Biochemist: The target is a LEA-2 subgroup domain-containing late embryogenesis abundant protein from rosids, possibly a single domain of it.

Target sequence: MKIKSPKFRVRSASFSDFEVGNGTSPSFNLDMDVKFGVKNTNFGHFNYEDGIVEFEYRGTRIGQVNVYEARARARSTRKVADSLELTSNGLSANSQSQLASDISSGIIPITSASKLDGKIHLMKVIKKKKFAHMNCTMEIVLATQSVQNIVCK

Starting minibinder, 68 residues: EDFLELLSDEELRRFGRYFRRDAEEFLRNYYNNENDEDYEYEEEDLEEYLRGYEELYLEYLRVVRRRQ

Predicted complex (target, then binder):
Amino acid sequence: MKIKSPKFRVRSASFSDFEVGNGTSPSFNLDMDVKFGVKNTNFGHFNYEDGIVEFEYRGTRIGQVNVYEARARARSTRKVADSLELTSNGLSANSQSQLASDISSGIIPITSASKLDGKIHLMKVIKKKKFAHMNCTMEIVLATQSVQNIVCK
Amino acid sequence: EDFLELLSDEELRRFGRYFRRDAEEFLRNYYNNENDEDYEYEEEDLEEYLRGYEELYLEYLRVVRRRQ
């Protein structure tokens, strides 16, 4: 019998505010509602500590959100909903050039990453340290103001 | 990786005592999930849990027998 690492994934995302500028200074300010999942396929529960999910645009952090400590039950997915701001304010001049191109194409690619530290508890006897890693890519579609093609490793 | 073989005799006895309790808790949560918006279960989760429970219990009995 093998204790497995749980999986931490972006399940879906949508926008409650969607401001994108394209001109001499391309920019975005987005309020994103995101649903995460902690999938635990073990026969015991996964207790994890507070974590942070970071969102990046082409290597630059554009937003982050805290995830509170919780439990993911045996053979289940724990759902976590949160909201965060994504902003282009910190982009370098080179990254702003890339953003202008992405806006022209109608698609802004972003990534998310996280690591939840926790322990699997099995039969009140076994406690095993495990990590739930997140590494997802997704696309912001300007025409529909939506997120598509969420792929997590 | 055979975690059961690494347990002390006392830990192994405790493991056996909690088998049914953990299974009952899973079944309760699985069948009462309609009132729990924080969790999602798939149909395969029941099947995989029951299969894994049987496999783990047989492995437990094998380890207990070997220590006798």
């Amino acid at each position: 019998m093998k204790i497995k690492s749980p999986k931490f994934r972006v399940r879906s995302a949508s926008f409650s505010d969607f401001e994108v500028g394209n001109g001499t200074s391309p920019s975005f300010n987005l309020d994103m509602d995101v649903k995460f999942g902690v999938k635990n396929t073990n026969f015991g529960h996964f207790n994890y500590e507070d974590g942070i999910v970071e969102f990046e645009y082409r290597g630059t952090r554009i937003g982050q959100v805290n995830v509170y400590e919780a439990r993911a039950r045996a053979r289940s997915t724990r759902k976590v909903a949160d909201s965060l701001e994504l902003t282009s304010n910190g982009l370098s001049a080179n990254s702003q050039s890339q953003l202008a191109s992405d806006i022209s194409s109608g698609i802004i690619p972003i990534t998310s990453a996280s690591k939840l530290d926790g322990k699997i508890h099995l039969m009140k006897v076994i406690k095993k340290k495990k990590f739930a890693h997140m590494n997802c890519t997704m696309e912001i579609v300007l025409a529909t103001q939506s997120v598509q093609n969420i792929v997590c490793k | 990786e055979d975690f059961l073989e690494l347990l002390s005799d006392e830990e192994l006895r405790r493991f056996g005592r909690y088998f049914r309790r953990d299974a009952e808790e899973f079944l309760r949560n699985y069948y009462n999930n309609e009132n729990d918006e924080d969790y999602e279960y798939e149909e395969e989760d029941l099947e995989e849990y029951l299969r894994g429970y049987e496999e783990l219990y047989l492995e437990y009995l094998r380890v207990v027998r070997r220590r006798q």

Structural biologist: Every structure and binding outcome here comes from computation rather than experiment.

Biochemist: The first round changes the binder's Phe3 to Asp, Glu11 to Ser, Tyr18 to Asn and Tyr49 to Ile. Does that weaken or strengthen the association?

Structural biologist: Neither, by prediction, so the starting design remains the parent sequence. Asp3 gains a salt bridge to target Lys128, and Asn18 hydrogen-bonds to the backbone of target Met123. But Ser11 scarcely reaches target Val125, and Ile49 gives up target Phe43. Gains and losses may cancel.

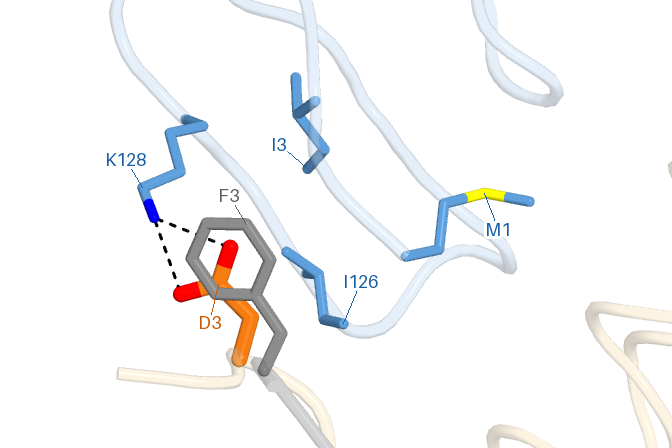
Phe3 to Asp, with the old side chain gray, the new one orange, and target Met1, Ile3, Ile126 and Lys128 blue. In every panel, a dashed line is a polar contact in that particular model; the text counts only contacts that most of the models share.

Biochemist: Sort Glu1 to Asp, Glu11 to Tyr and Phe19 to Met: stronger binder, weaker binder or no change?

Structural biologist: No predicted change, and the parent stays. Asp1 loses a backbone hydrogen bond to target Met1, and Tyr11 only grazes target Val125. Met19, in the first helix, preserves the phenylalanine's greasy contact with target Met123.

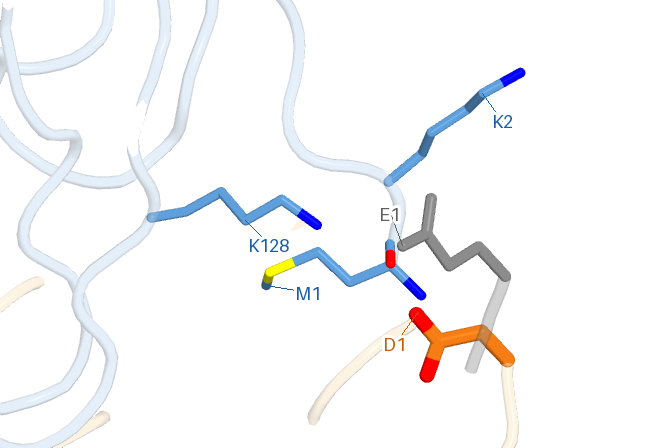
Glu1 to Asp, with target Met1, Lys2 and Lys128.

Biochemist: Would Phe3 to Leu, Glu48 to Met and Gly52 to Asp help or hurt?

Structural biologist: Help, the model says, and this becomes the parent sequence. Leu3, in the opening loop, keeps target Ile126 and adds Ile3. In the second helix, Met48 lies along target Arg75 as the glutamate did, while Asp52 rests against target Phe43, which glycine hardly reached. Fuller packing may explain the gain, though no substitution is isolated.

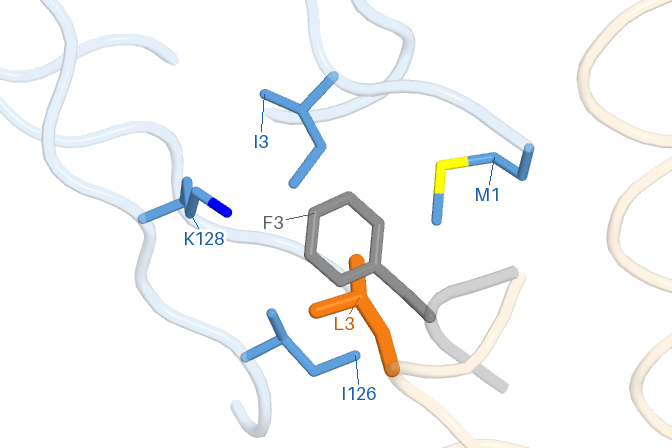
Phe3 to Leu, with target Met1, Ile3, Ile126 and Lys128.

Biochemist: Tyr18 to Trp, Asp22 to Trp and Glu40 to Trp would impair recognition. True?

Structural biologist: True, predicted recognition suffers badly, so we keep the parent. Trp40, in the loop between the helices, retains the backbone bond to target Thr77 but cannot form glutamate's salt bridge with Arg11. Trp18 trades target Lys124 for Leu122, and Trp22 leaves target Met123 for Phe43, Ala74 and Arg75. Binder Phe15 and Phe19 lose hydrophobic contacts, suggesting that the bulk disturbs the first helix's fit.

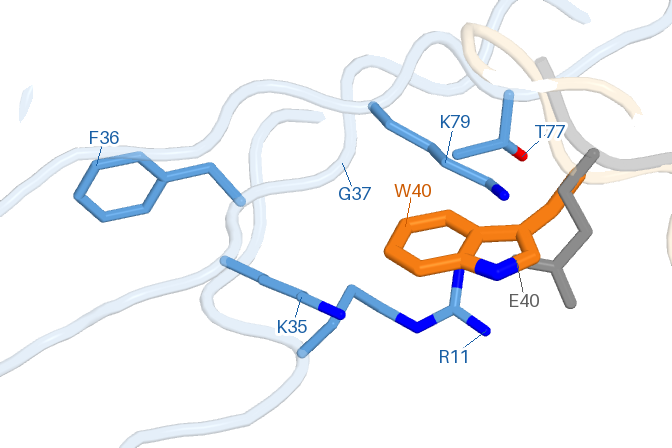
Glu40 to Trp, with target Arg11, Thr77 and Lys79.

Biochemist: Is Tyr39 to Gly with Asp52 to Glu worth synthesizing for tighter binding?

Structural biologist: No, it is expected to bind far worse, and the parent stands. Tyr39 hydrogen-bonds to the backbone of target Arg71 and nestles against Ala72, Arg73, Ser76 and Arg78. Glycine offers only a backbone bond to Arg73, and neighboring loop residues lose their bonds to target Lys79 and Arg11. Glu52 adds a salt bridge to target Arg75, but I suspect the loop has lost an anchor.

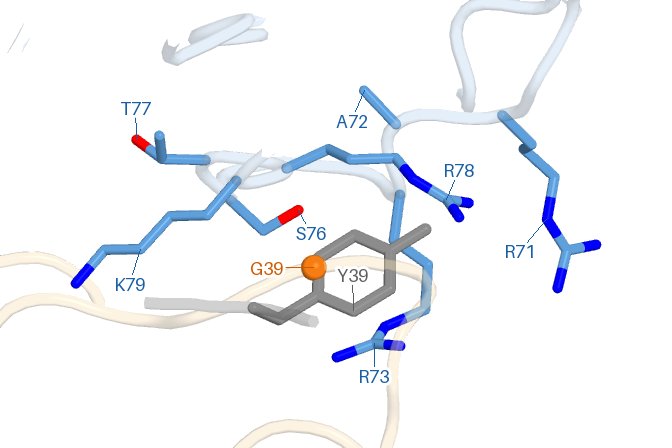
Tyr39 to Gly, with target Arg71, Ala72, Arg73, Ser76 and Arg78.

Biochemist: Do Glu10 to Arg, Tyr18 to Asn and Asn35 to Lys weaken or strengthen the association?

Structural biologist: Neither, in the model, so the parent is unchanged. Positions 10 and 35 make no lasting target contact before or after. Asn18 keeps tyrosine's contacts with target Met123 and Lys124 and again adds the bond to the Met123 backbone, without evident benefit.

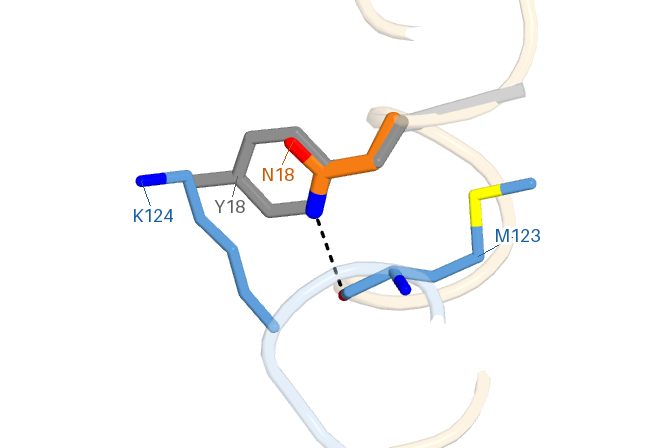
Tyr18 to Asn, with target Met123 and Lys124.

Biochemist: Which bin for Arg14 to Glu, Tyr18 to Asn, Phe19 to Leu and Leu56 to Met?

Structural biologist: Stronger predicted binder, and all four carry forward. Glu14 settles against target Val125, which arginine only brushed. Leu19 touches target Phe43 as well as Met123, and Met56 keeps leucine's contacts with target Met1 and Phe43. Asn18 makes its usual bond, but having appeared in two neutral rounds, it seems unlikely to explain the gain alone.

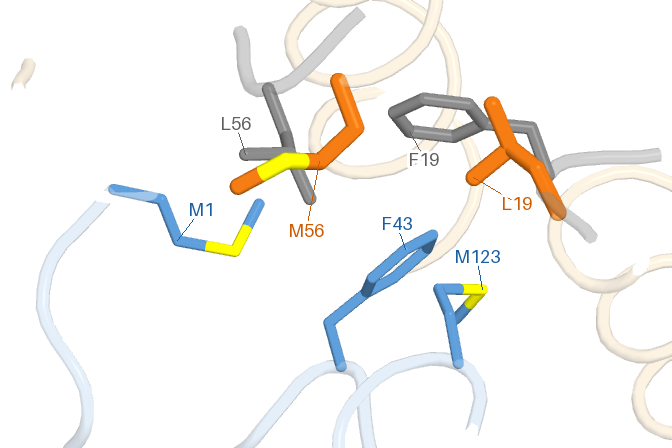
Leu56 to Met and Phe19 to Leu, with target Met1, Phe43 and Met123.

Biochemist: Would Glu14 to Trp, Tyr41 to Leu and Tyr53 to Phe help or hurt?

Structural biologist: Hurt, and heavily, by prediction; none is kept. Trp14 still meets target Val125 and Phe53 still meets target Phe43. Leu41, however, holds target Ser76 but loses Arg75, and binder Glu42 loses its salt bridge to target Lys39. An aromatic ring can lie against arginine's flat, charged end, and leucine may be a poor replacement.

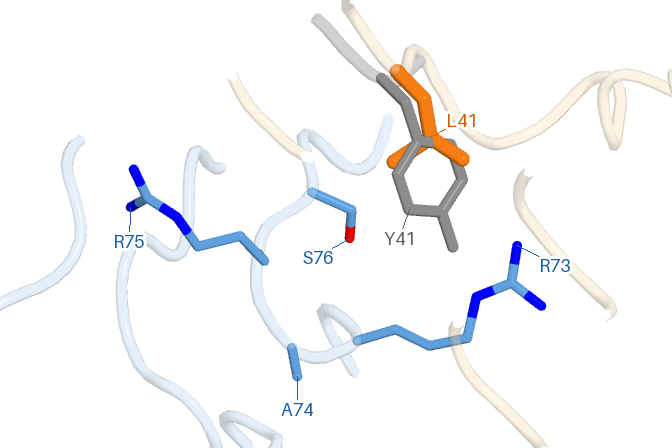
Tyr41 to Leu, with target Arg73, Ala74, Arg75 and Ser76.

Biochemist: Leu6 to Pro and Asp36 to Asn would impair recognition. True?

Structural biologist: Not true; predicted recognition improves, giving a new parent sequence. Position 6 has no stable target contact either way, and Asn36 actually gives up aspartate's salt bridge to target Arg73. Both sit in loops, but the contacts don't explain the gain.

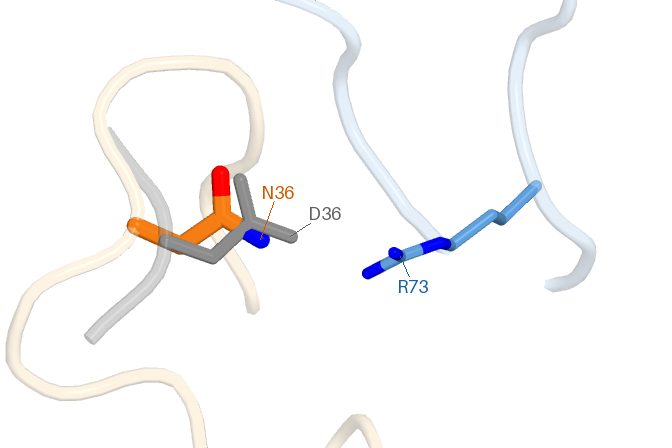
Asp36 to Asn, with target Arg73.

Biochemist: Is a variant with Asn36 to Asp, Tyr41 to Leu, Asp52 to Glu and Tyr53 to Trp worth making?

Structural biologist: No, modelled binding is much weaker, so the parent holds. Asp36 restores the salt bridge to target Arg73, and Trp53 keeps target Phe43. But Leu41 again loses target Arg75, while Glu52 and nearby binder Glu55 both let go of target Met1. Either site could be responsible.

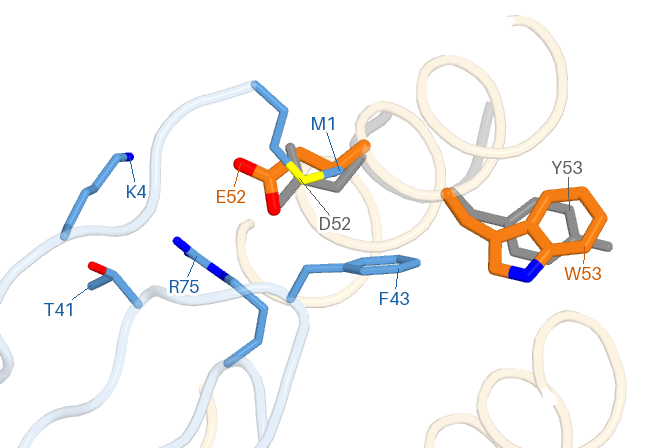
Asp52 to Glu and Tyr53 to Trp, with target Met1, Phe43 and Arg75.

Biochemist: Do Glu37 to Ser and Asp38 to Glu weaken or strengthen the association?

Structural biologist: Neither, as computed, and we leave them behind. Glu38 keeps the backbone bond to target Lys79 and adds a salt bridge to Arg78. Ser37 loses its backbone bond to that lysine, but binder Asn36 picks one up, so the loop seems just to redistribute its grip.

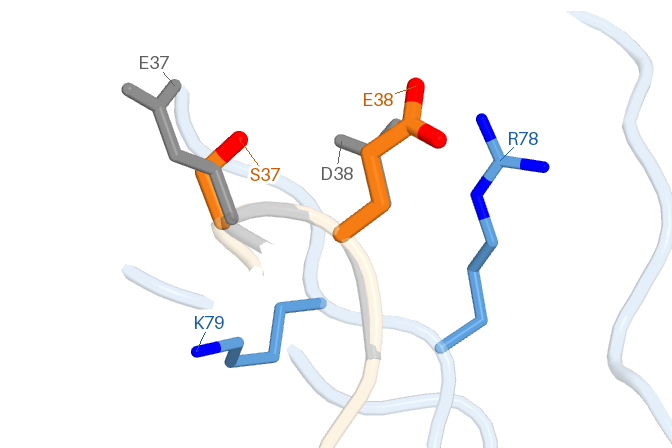
Asp38 to Glu and Glu37 to Ser, with target Arg78 and Lys79.

Biochemist: Where would you sort Glu10 to Arg, Glu14 to Arg, Phe26 to Tyr and Asp38 to Glu?

Structural biologist: Under no predicted change; the parent stays. Arg10 remains off the interface, and Arg14 touches target Val125 as glutamate does, so that contact needs no acid. Tyr26 adds a hydrogen bond to the backbone of target Arg75, and Glu38 again pairs with target Arg78. Small losses, such as binder Phe15 leaving target Val125, may offset these additions.

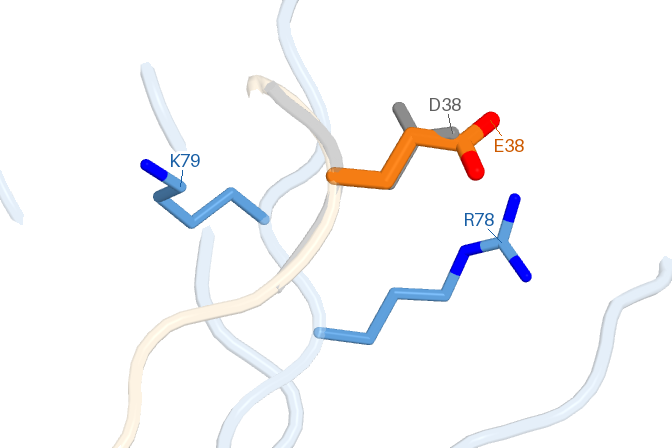
Asp38 to Glu, with target Arg78 and Lys79.

Biochemist: Would Leu3 to Arg, Leu4 to Val and Leu19 to Gln help or hurt?

Structural biologist: Hurt severely, the prediction says, so all are dropped. Arg3 loses target Ile3 and brings positive charge near target Lys128. Val4, like the leucine, is marginal to the interface. Gln19 keeps target Met123 but loses Phe43. Polar replacements at 3 and 19 plausibly cost hydrophobic packing, although Asp3 was tolerated earlier, perhaps because it could pair with that lysine.

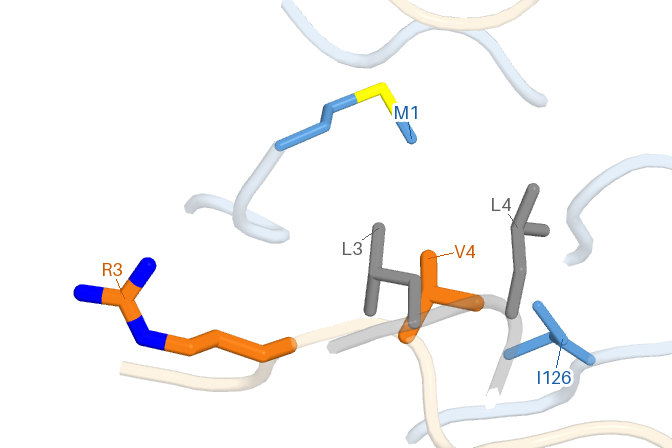
Leu3 to Arg and Leu4 to Val, with the old binder laid onto the new pose beside target Met1 and Ile126.

Biochemist: Glu1 to Trp and Asn36 to Gly would impair recognition. True?

Structural biologist: True, modelled recognition declines, and the parent remains. Trp1 leans on target Met1, which glutamate only skimmed, and Gly36 takes over binder Glu37's backbone bond to target Lys79. Glycine might loosen the loop, but the contacts offer no clear cause.

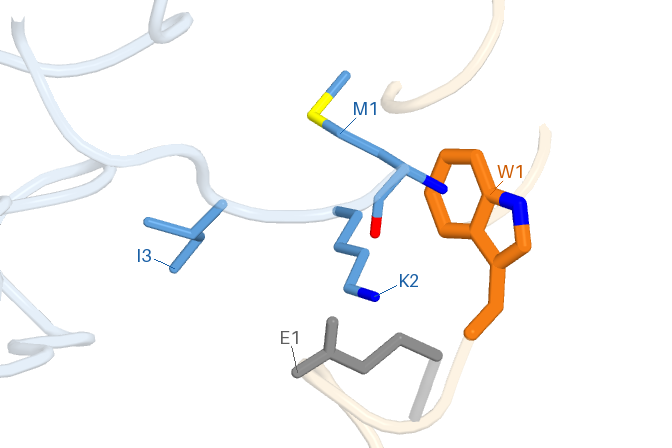
Glu1 to Trp, with target Met1, Lys2 and Ile3.

Biochemist: Should I synthesize Glu40 to Trp with Tyr49 to Asp?

Structural biologist: No, it is predicted to bind far worse than the parent, which stays. Trp40 again forfeits the salt bridge to target Arg11. Asp49 gains one to target Arg75 but abandons tyrosine's contacts with Phe43 and Ala74. Ile49 also lost Phe43 in a neutral round, so I lean toward blaming Trp40, without proof.

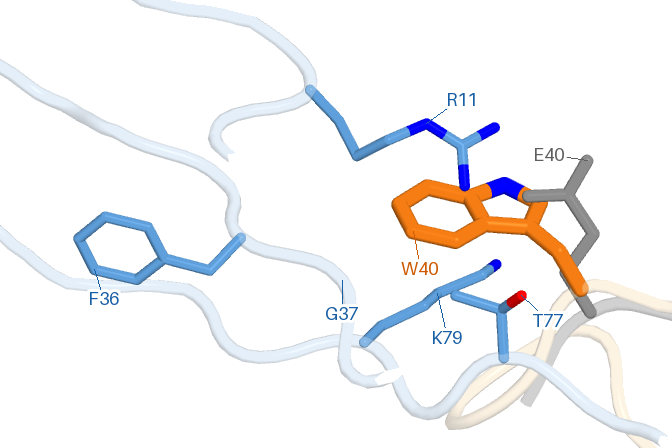
Glu40 to Trp, with target Arg11, Thr77 and Lys79.

Biochemist: Do Leu19 to Tyr, Asp22 to Gly and Tyr41 to Ile weaken or strengthen the association?

Structural biologist: They weaken it greatly in the prediction and are discarded. Tyr19 loses target Phe43. Gly22 loses target Met123 and a salt bridge to Lys124, and glycine tends to destabilize helices. Ile41 loses target Arg75, as do binder Asp45 and Met48, suggesting that Tyr41 helps organize the cluster around that arginine.

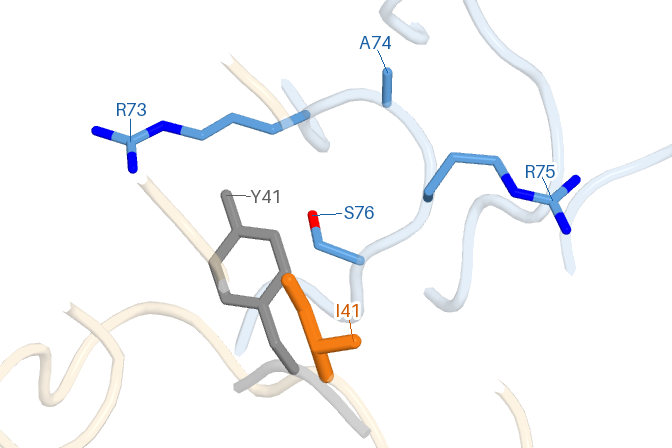
Tyr41 to Ile, with target Arg73, Ala74, Arg75 and Ser76.

Biochemist: Which bin for Glu1 to Gln, Leu7 to Glu, Arg21 to Lys and Tyr53 to Leu?

Structural biologist: Weaker predicted binder, so the parent is retained. Gln1 stays peripheral and Leu53 keeps target Phe43. Glu7 loses leucine's contact with target Ile126, and Lys21 sits near the like charge of target Lys124. Neighboring binder residues lose target Ile3 and Val125, so the hydrophobic patch there may be loosening.

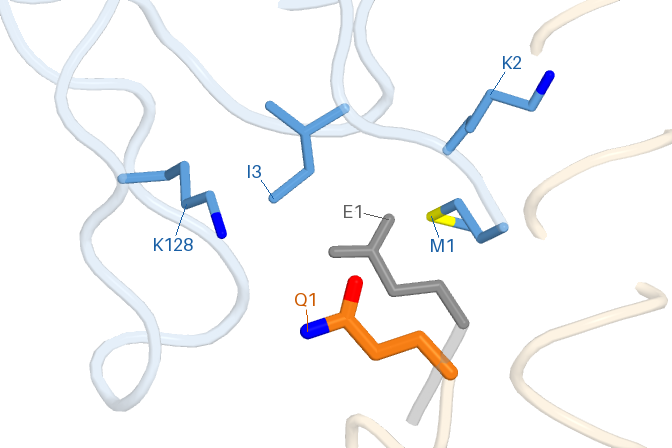
Glu1 to Gln, with target Met1, Lys2, Ile3 and Lys128.

Biochemist: Which design comes out best overall?

Structural biologist: The parent from round nine, with a confidently modelled interface and far better predicted binding than the start. It carries Leu3, Pro6, Glu14, Asn18, Leu19, Asn36, Met48, Asp52 and Met56.

Final sequence: EDLLEPLSDEELREFGRNLRRDAEEFLRNYYNNENNEDYEYEEEDLEMYLRDYEEMYLEYLRVVRRRQ

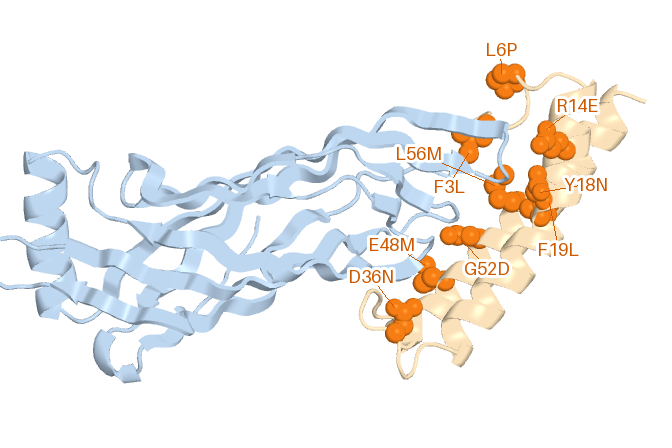
The final complex, with the target pale blue, the binder pale orange and side chains that differ from the start as orange spheres.

Biochemist: What does this target want from a binder?

Structural biologist: The predictions favor hydrophobic side chains at binder positions 3, 7, 15 and 19, covering target Ile3, Phe43, Met123, Val125 and Ile126, with leucine suiting 3 and 19. Beside them, Asp22 supplies an acid for target Lys124.

In the central loop, they favor backbone hydrogen bonds to target Thr77 and Lys79, tyrosines at 39 and 41 against the target's arginine-rich stretch, and glutamate at 40 for target Arg11. In the second helix, Met48 and Tyr49 flank target Arg75, while Tyr49, Asp52, Tyr53 and Met56 gather around target Phe43.

They disfavor variants that remove either loop tyrosine, replace Glu40 or Asp22, lengthen Asp52 to glutamate, or put polar residues at 7 or 19, though those substitutions always came with others. An extra salt bridge or hydrogen bond is no guarantee of better predicted binding, so preserve the packing and the loop's anchors first.